# Fitting a helical minibinder to a deaminase-like protein

The surface this binder covers is a patchwork of helix, strand and loop, where leucines and methionines lie among charged side chains. It belongs to cytidine and dCMP deaminase domain-containing protein 1-like from Elasmobranchii, the sharks and rays.

The target sequence, possibly a single domain: MANAGNVKPSVRLKDKETLFMLLALHMEESPLCENPIRQNRADKEKNITINKTGIVICDSDSIQRVMMMDCSREQLHAAQLVMMNLATRARGCNVYLSRKPCTDCAKCLVQGGVRSVIFWPKDPEYSLENKDTGEKDSYEVNQIFRISSTIATPHVPIIDS

The 90-residue starting minibinder, which meets it with two helices: NIAKKAVRTRYEKILRWLSTKLREAKEDLKETKEELKEAKKELKKGNKEAKIEIKELKQEIKSLKEFIETTKNVISHAKGIMKAELKALS

This is the structural model for those sequences.
């Protein structure tokens, strides 16, 4: 009988989720990452600075191959950019976001047929089309996912030192 | 120069962590393959329960090979993004 105290468990698939969340967080901090500005505002609002978002999208195969890694740029949120790029290839994929998506991004992800959206649950994206932020947007996003087949899950990764 | 160093430091940390995960998975794969060899020997000796162990070990090997492929894919993408960020700062 092997000594149970000396046996390490095998590498686990939970490490893939940590990998992908960490990569999404790194994409948010990329110098290529931009803070999209609302197009229909006549003046600038102070401190709407938290629209920098990172994204990783992978297929739903057991390998979970990365299909694309990107960030908000070209005046688009990260999810909008990726879904526009992949189009129908995003159906059934798993999406990792460094922020809770705004209502526009949530609609885009659901309409694209993604299987799951895993996101860091603080400082949600600011909607490009609506003036309202915070609790109203967050509630609407929850309802968008709840009535769809897309599974949205908040996730805070465990970060090794 | 300072910005470029910050980018390099950021990605070197994540790439080092990824390399560790890849190495660990390869070690686990090697160990699991050795366990499979031992289970096959036990089956030849008439231990019928080895059939179940062989099936489970083959599935674990498949899972480890897939994780290794995923981790290699992530490393490749992370290096590509680091190069793009450094180029944008030039």
């Amino acid at each position: 009988m092997a000594n149970a105290g000396n046996v390490k468990p095998s590498v686990r698939l939970k490490d893939k989720e940590t990998l992908f969340m960490l990569l999404a967080l790194h994409m948010e901090e990329s110098p290529l990452c931009e803070n999209p500005i609302r197009q229909n505002r006549a003046d600038k609002e102070k401190n709407i600075t938290i629209n920098k978002t990172g994204i990783v999208i992978c297929d739903s195969d057991s390998i979970q191959r990365v299909m694309m890694m990107d960030c908000s740029r070209e005046q688009l949120h990260a999810a909008q950019l990726v879904m526009m790029n992949l189009a129908t290839r995003a159906r059934g994929c798993n999406v990792y976001l460094s922020r809770k998506p705004c209502t526009d991004c949530a609609k885009c992800l659901v309409q694209g047929g993604v299987r799951s959206v895993i996101f860091w649950p603080k400082d949600p994206e600011y909607s490009l089309e609506n003036k309202d932020t915070g609790e109203k947007d967050s509630y609407e996003v929850n309802q968008i996912f709840r009535i769809s087949s897309t599974i949205a899950t908040p996730h805070v990764p465990i970060i090794d030192s | 120069n300072i910005a470029k160093k910050a980018v390099r430091t950021r990605y070197e940390k994540i790439l080092r962590w990824l390399s560790t995960k890849l190495r660990e998975a390869k070690e686990d794969l090697k160990e699991t393959k050795e366990e499979l060899k031992e289970a096959k020997k036990e089956l030849k000796k008439g231990n019928k329960e080895a059939k179940i162990e062989i099936k489970e070990l083959k599935q674990e090997i498949k899972s480890l090979k897939e994780f290794i492929e995923t981790t290699k894919n992530v490393i490749s993408h992370a290096k590509g993004i680091m190069k793009a960020e450094l180029k944008a700062l030039s």

Every structure and binding outcome here is a computed prediction, with no measurement behind it. Each variant makes one mutation in the incumbent, the best design so far.

## R10L

On helix 1, binder R10 rests against target H26 and holds E29 through a salt bridge and a backbone hydrogen bond. If we introduce R10L, should we expect the binder to improve?

Yes, improvement is expected, and this variant becomes the incumbent. L10 settles against target S30. Elsewhere, binder W17 reaches target H26 and binder E85 pairs with target R73, while binder V74 leaves target L23. The benefit may come from this wider reseating.

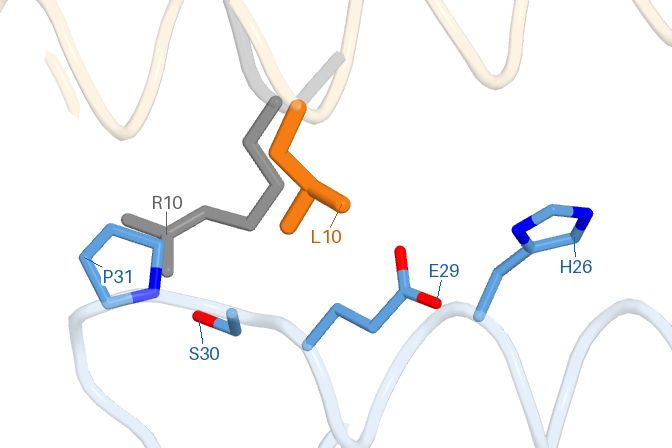
R10L, with the old side chain gray, the new one orange, and target H26, E29, S30 and P31 blue. Throughout, dashed lines are the polar contacts of just the one model drawn; only those that persist from model to model count as bonds in the text.

## V74L

Binder V74, on helix 2, touches target F20 and V66. Does the V74L variant bind more tightly than the incumbent?

No, it is predicted to bind less tightly. Leucine keeps both partners and adds target L19 and L23, so the contacts alone don't explain the decline. The larger side chain may crowd the site.

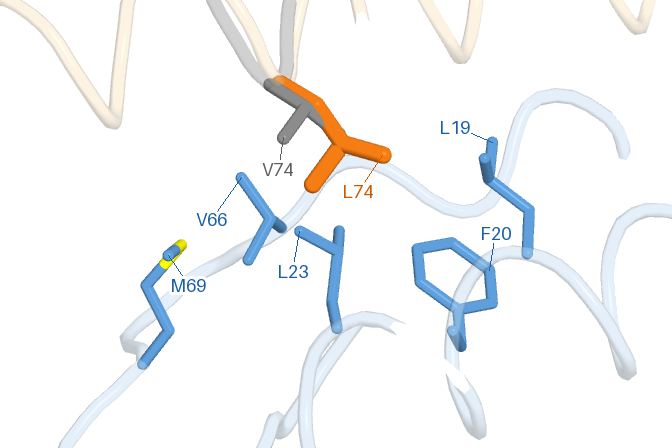
V74L beside target L19, F20, L23 and V66.

## E66W

Binder E66, on helix 2, forms a salt bridge with target K16. Would E66W leave the design binding any differently?

Yes, far more weakly in the prediction, with no reliable placement on the target. Losing the charge pair, adding a bulky ring, or both could be responsible.

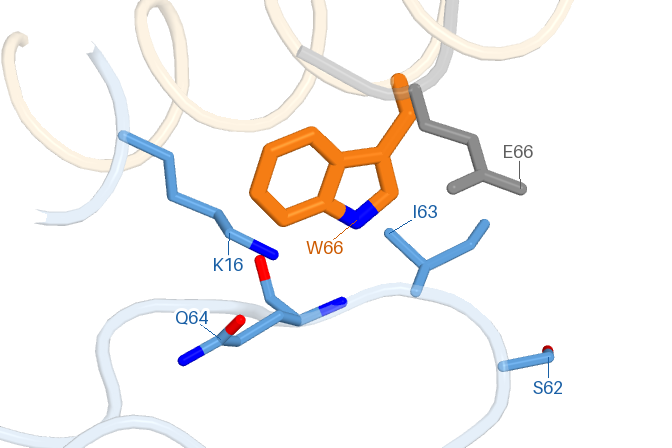
E66W near target K16, S62, I63 and Q64.

## T70W

One turn along, binder T70 touches target F20 and hydrogen-bonds to the backbone of I63. What happens when the binder carries T70W?

Predicted binding deteriorates sharply, and the docking becomes uncertain. Tryptophan lacks threonine's hydroxyl and is probably too large for this space.

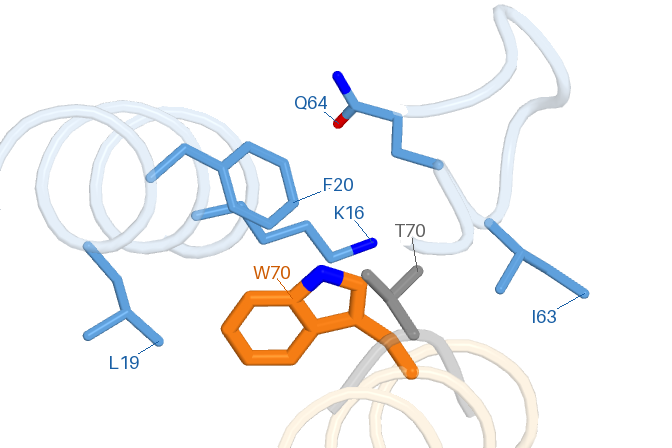
T70W among target K16, L19, F20 and I63.

## T70K

Lysine now replaces the same threonine, next to target F20 and I63. Does T70K compromise binding?

Yes, modelled binding is badly compromised, again without a dependable arrangement. Lysine may be repelled by target K16, but the two substitutions together suggest a need for threonine's compact shape and hydrogen bond.

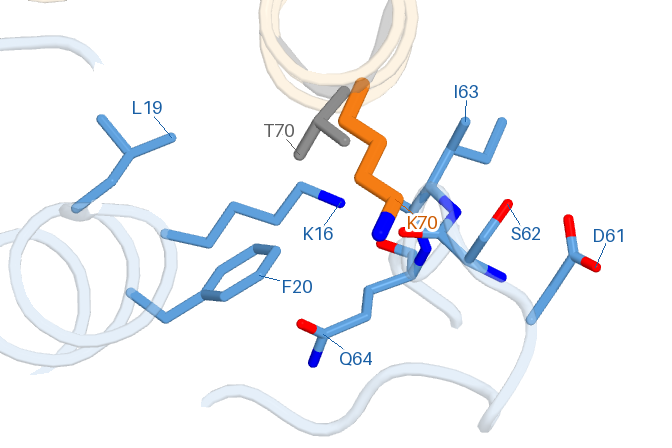
T70K with target K16, F20, S62 and I63.

## V7F

Early in helix 1, binder V7 only grazes target L32. Can the V7F variant out-bind the incumbent?

No, it is predicted to fall short. F7 meets target P31 and binder E24 reaches target R12, but binder E85 loses its salt bridge to target R73. The ring may nudge the binder into a poorer seat.

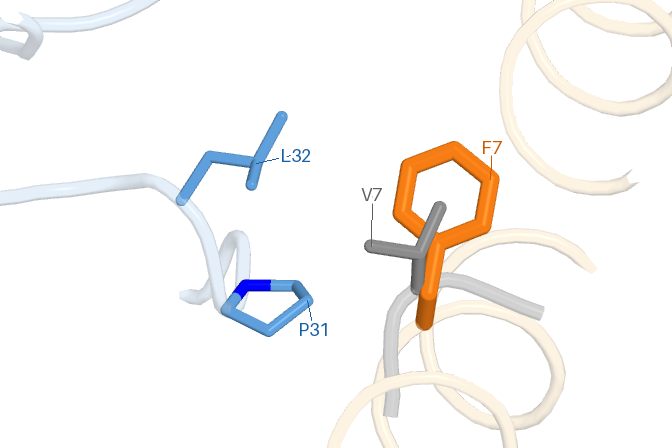
V7F beside target P31 and L32.

## D28Q

Farther along helix 1, binder D28 lies against target R12 in a salt bridge. If we introduce D28Q, should we expect an improvement?

No, expect a steep decline, with no well-defined complex. Neutral glutamine cannot keep the salt bridge, which may matter in this incumbent, though that doesn't establish a general need for an acid here.

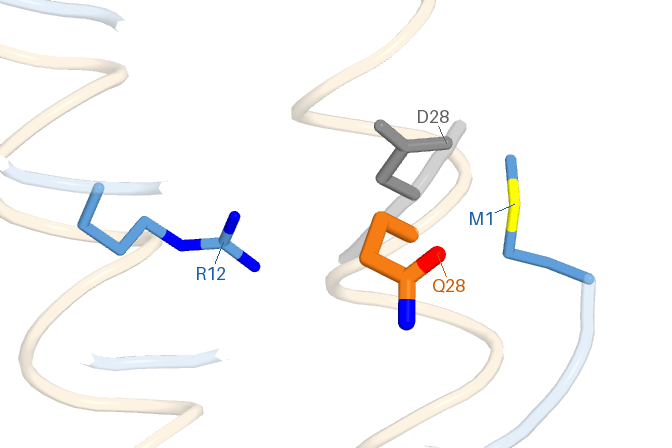
D28Q with target M1 and R12.

## F67R

Binder F67, on helix 2, lies across target D15, K16 and L19. Does the F67R variant bind more tightly than the incumbent?

No, its computed binding is far weaker. Arginine retains only the D15 contact. Its long, positive side chain probably suits neither the charge of K16 nor the oily surface of L19.

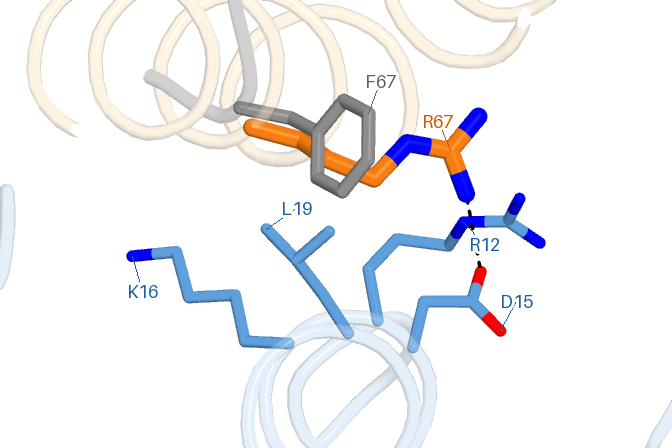
F67R near target R12, D15, K16 and L19.

## E66F

Phenylalanine takes the place of binder E66, the partner of target K16. Would E66F change how the design binds?

Yes, it is expected to bind much more weakly, and no convincing complex emerges. A smaller ring fares as poorly as tryptophan, pointing toward the missing charge.

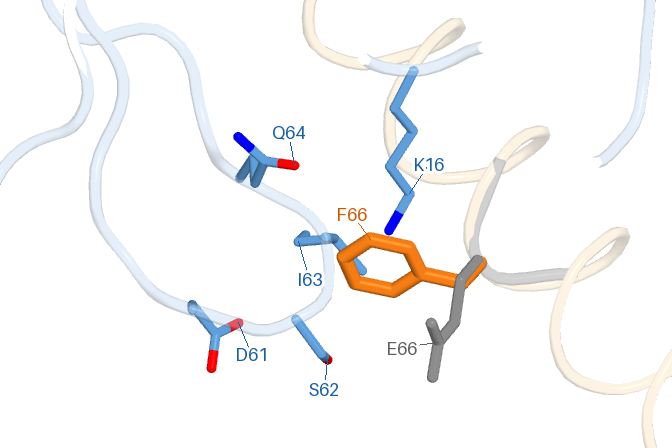
E66F beside target K16, S62 and I63.

## I81Q

Late in helix 2, binder I81 leans on M69 in a target strand. What happens to binding with I81Q?

Predicted binding improves greatly, and I81Q joins R10L in the incumbent. Glutamine keeps the M69 contact and hydrogen-bonds to that residue's backbone, while binder I14 gains target L23. The amide likely satisfies an exposed backbone group, which isoleucine cannot do.

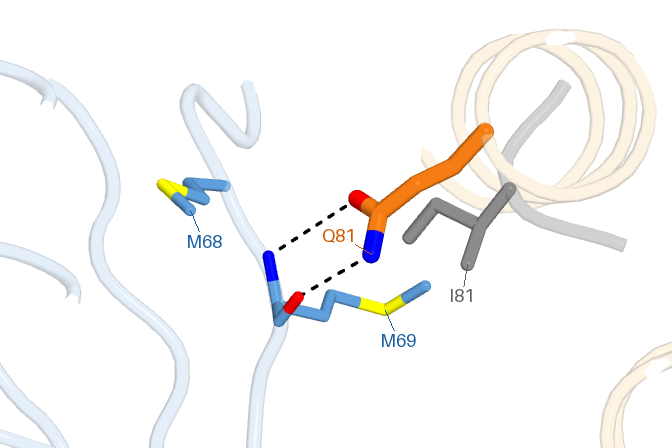
I81Q alongside target M68 and M69.

## V7I

In this incumbent, binder V7 sits against target L32. Does V7I compromise binding?

No, predicted binding is intact but no better, so valine stays. Isoleucine touches the same leucine, and its extra carbon seems to add little.

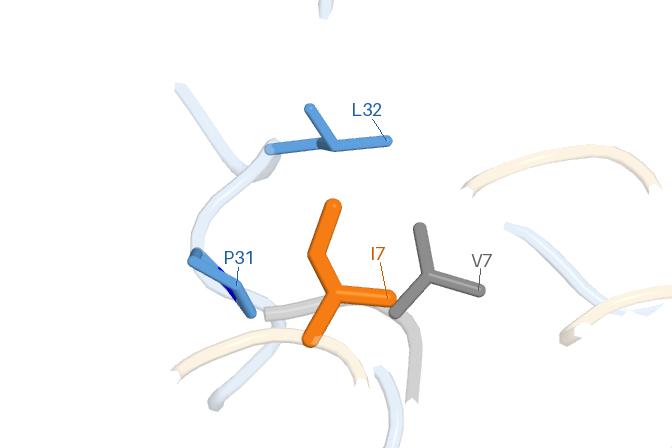
V7I next to target P31 and L32.

## Q81V

Binder Q81 both touches target M69 and bonds to its backbone. Can the Q81V variant out-bind the incumbent?

No, it falls short in the prediction. Valine only brushes M69 and cannot make the hydrogen bond. Among other shifts, binder H77 loses its bond to the backbone of target V66. With isoleucine and valine both trailing glutamine, the amide looks important.

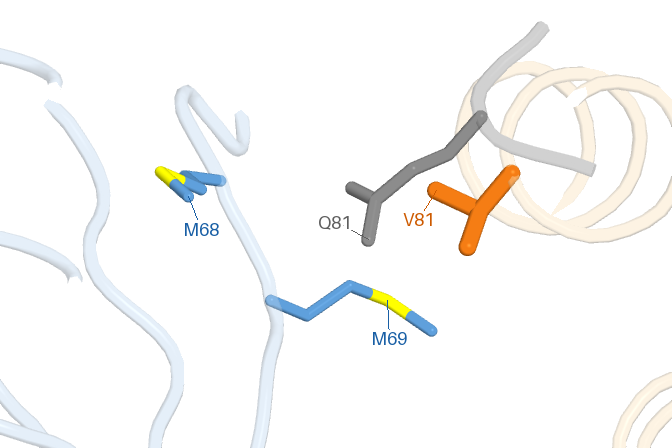
Q81V alongside target M68 and M69.

## D28Y

Binder D28 now only skims target P9 and S10. If we introduce D28Y, should we expect the binder to improve?

No, expect no meaningful change, and the incumbent stands. Tyrosine reaches target R12 and K14, which also form salt bridges with binder E31 and E60, respectively. Unlike D28Q, this mutation has no D28 salt bridge to break, which may explain the tolerance.

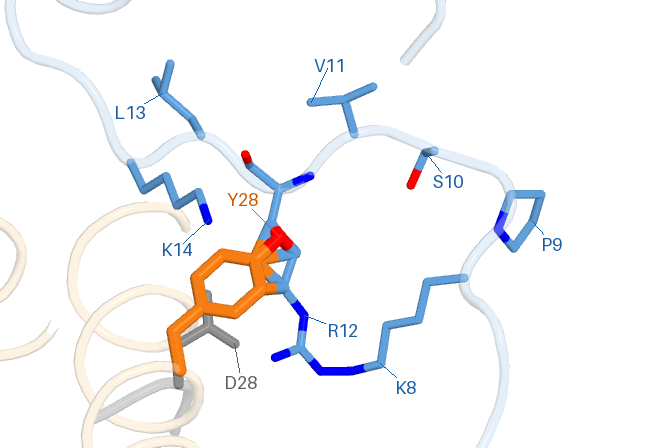
D28Y with target P9, S10, R12 and K14.

## F67T

Binder F67 still covers target D15, K16 and L19. Does the F67T variant bind more tightly than the incumbent?

No, it is modelled to bind about as tightly, and phenylalanine stays. Threonine touches target L13 and D15 and hydrogen-bonds to the backbones of D15 and K16, although binder N73 loses its hold on target R65 and V66. The new bonds, which arginine doesn't make, may offset the missing ring.

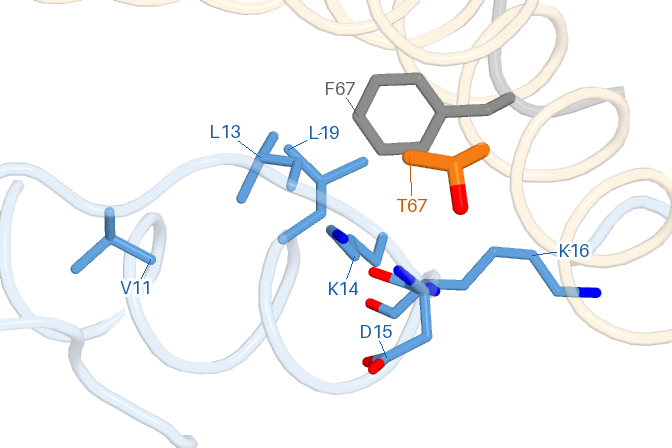
F67T among target L13, D15, K16 and L19.

## E66R

E66R reverses the charge of the binder residue paired with target K16. Would the design bind any differently?

Yes, far more weakly, by prediction. Arginine finds no lasting partner, and a new salt bridge between binder D28 and target R12 doesn't compensate. Together with the aromatic substitutions, this suggests that K16 needs a negative charge opposite it.

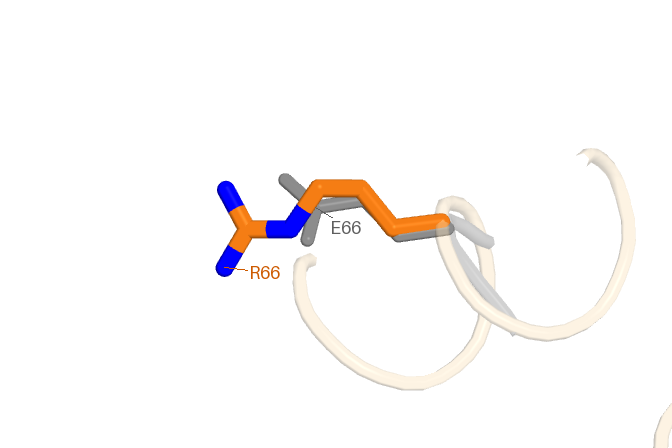
A close-up of E66R on the binder.

## E60D

Binder E60, on helix 2, makes glancing contact with target P9 and S10. What happens when the binder carries E60D?

Predicted binding stays level, so the incumbent is unchanged. The shorter acid just reaches S10, and there is apparently little contact to lose.

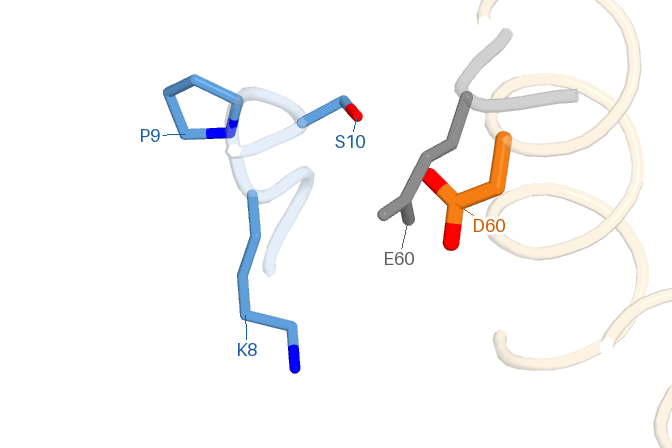
E60D near target K8, P9 and S10.

## Y11E

On helix 1, binder Y11 lightly touches target M27 and M69. Does Y11E compromise binding?

Yes, computed binding suffers severely. Glutamate makes no consistent contact, binder I14 loses target L23, and binder E66 loses target K16, although binder K21 pairs with target D160. A charge beside two methionines may unsettle the wider interface.

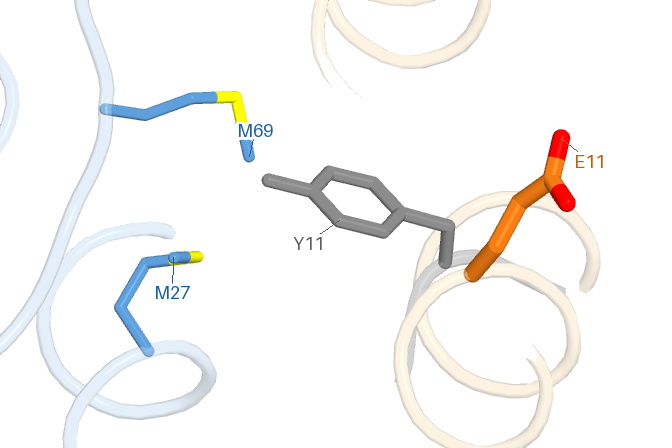
Y11E beside target M27 and M69.

## A3M

Binder A3, near the start of helix 1, has no regular contact with the target. Can the A3M variant out-bind the incumbent?

Yes, it is predicted to, and the mutation is kept. Methionine reaches P31 and L32 in a target loop. Binder V7 and L10 also gain P31, and binder A78 meets target M69, though some contacts elsewhere lapse. The flexible side chain probably completes a hydrophobic cluster around the loop.

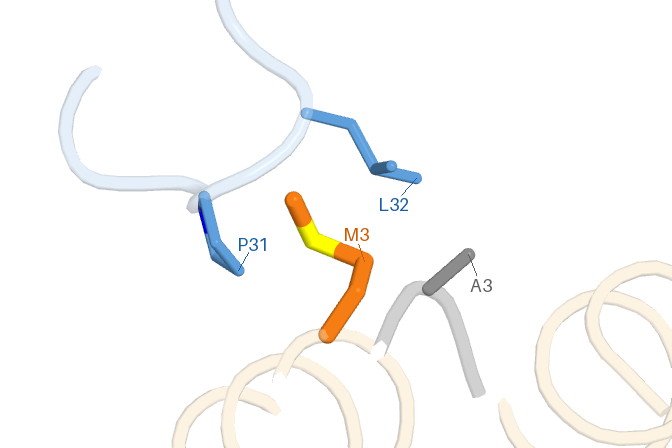
A3M with target P31 and L32.

## What this target wants

The best design overall carries A3M, R10L and I81Q, and is predicted to bind far better than the start, in a confidently modelled complex.

Its sequence: NIMKKAVRTLYEKILRWLSTKLREAKEDLKETKEELKEAKKELKKGNKEAKIEIKELKQEIKSLKEFIETTKNVISHAKGQMKAELKALS

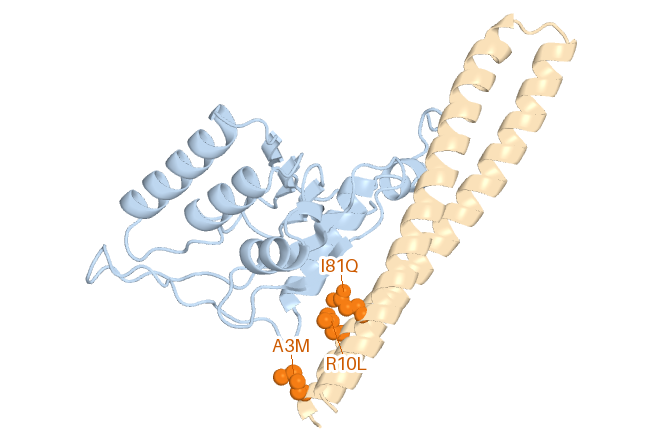
The final complex, with the target pale blue, the binder pale orange, and side chains that differ from the start as orange spheres.

On binder helix 1, the predictions favor nonaromatic hydrophobic residues at 3, 7 and 10, against target S30, P31 and L32. Binder I14 and W17 continue the interface along the target helix around H26, though neither is varied here.

On helix 2, they favor an acid at 66 for target K16, threonine at 70 for the I63 backbone, compact valine at 74 against F20 and V66, and glutamine at 81 for the M69 backbone. Binder position 67 accepts either phenylalanine's packing or threonine's hydrogen bonds.

The predictions argue against positive charge at binder positions 66, 67 and 70, aromatic rings at 7, 66 and 70, leucine at 74 and glutamate at 11. Position 28 calls for care wherever it pairs with target R12.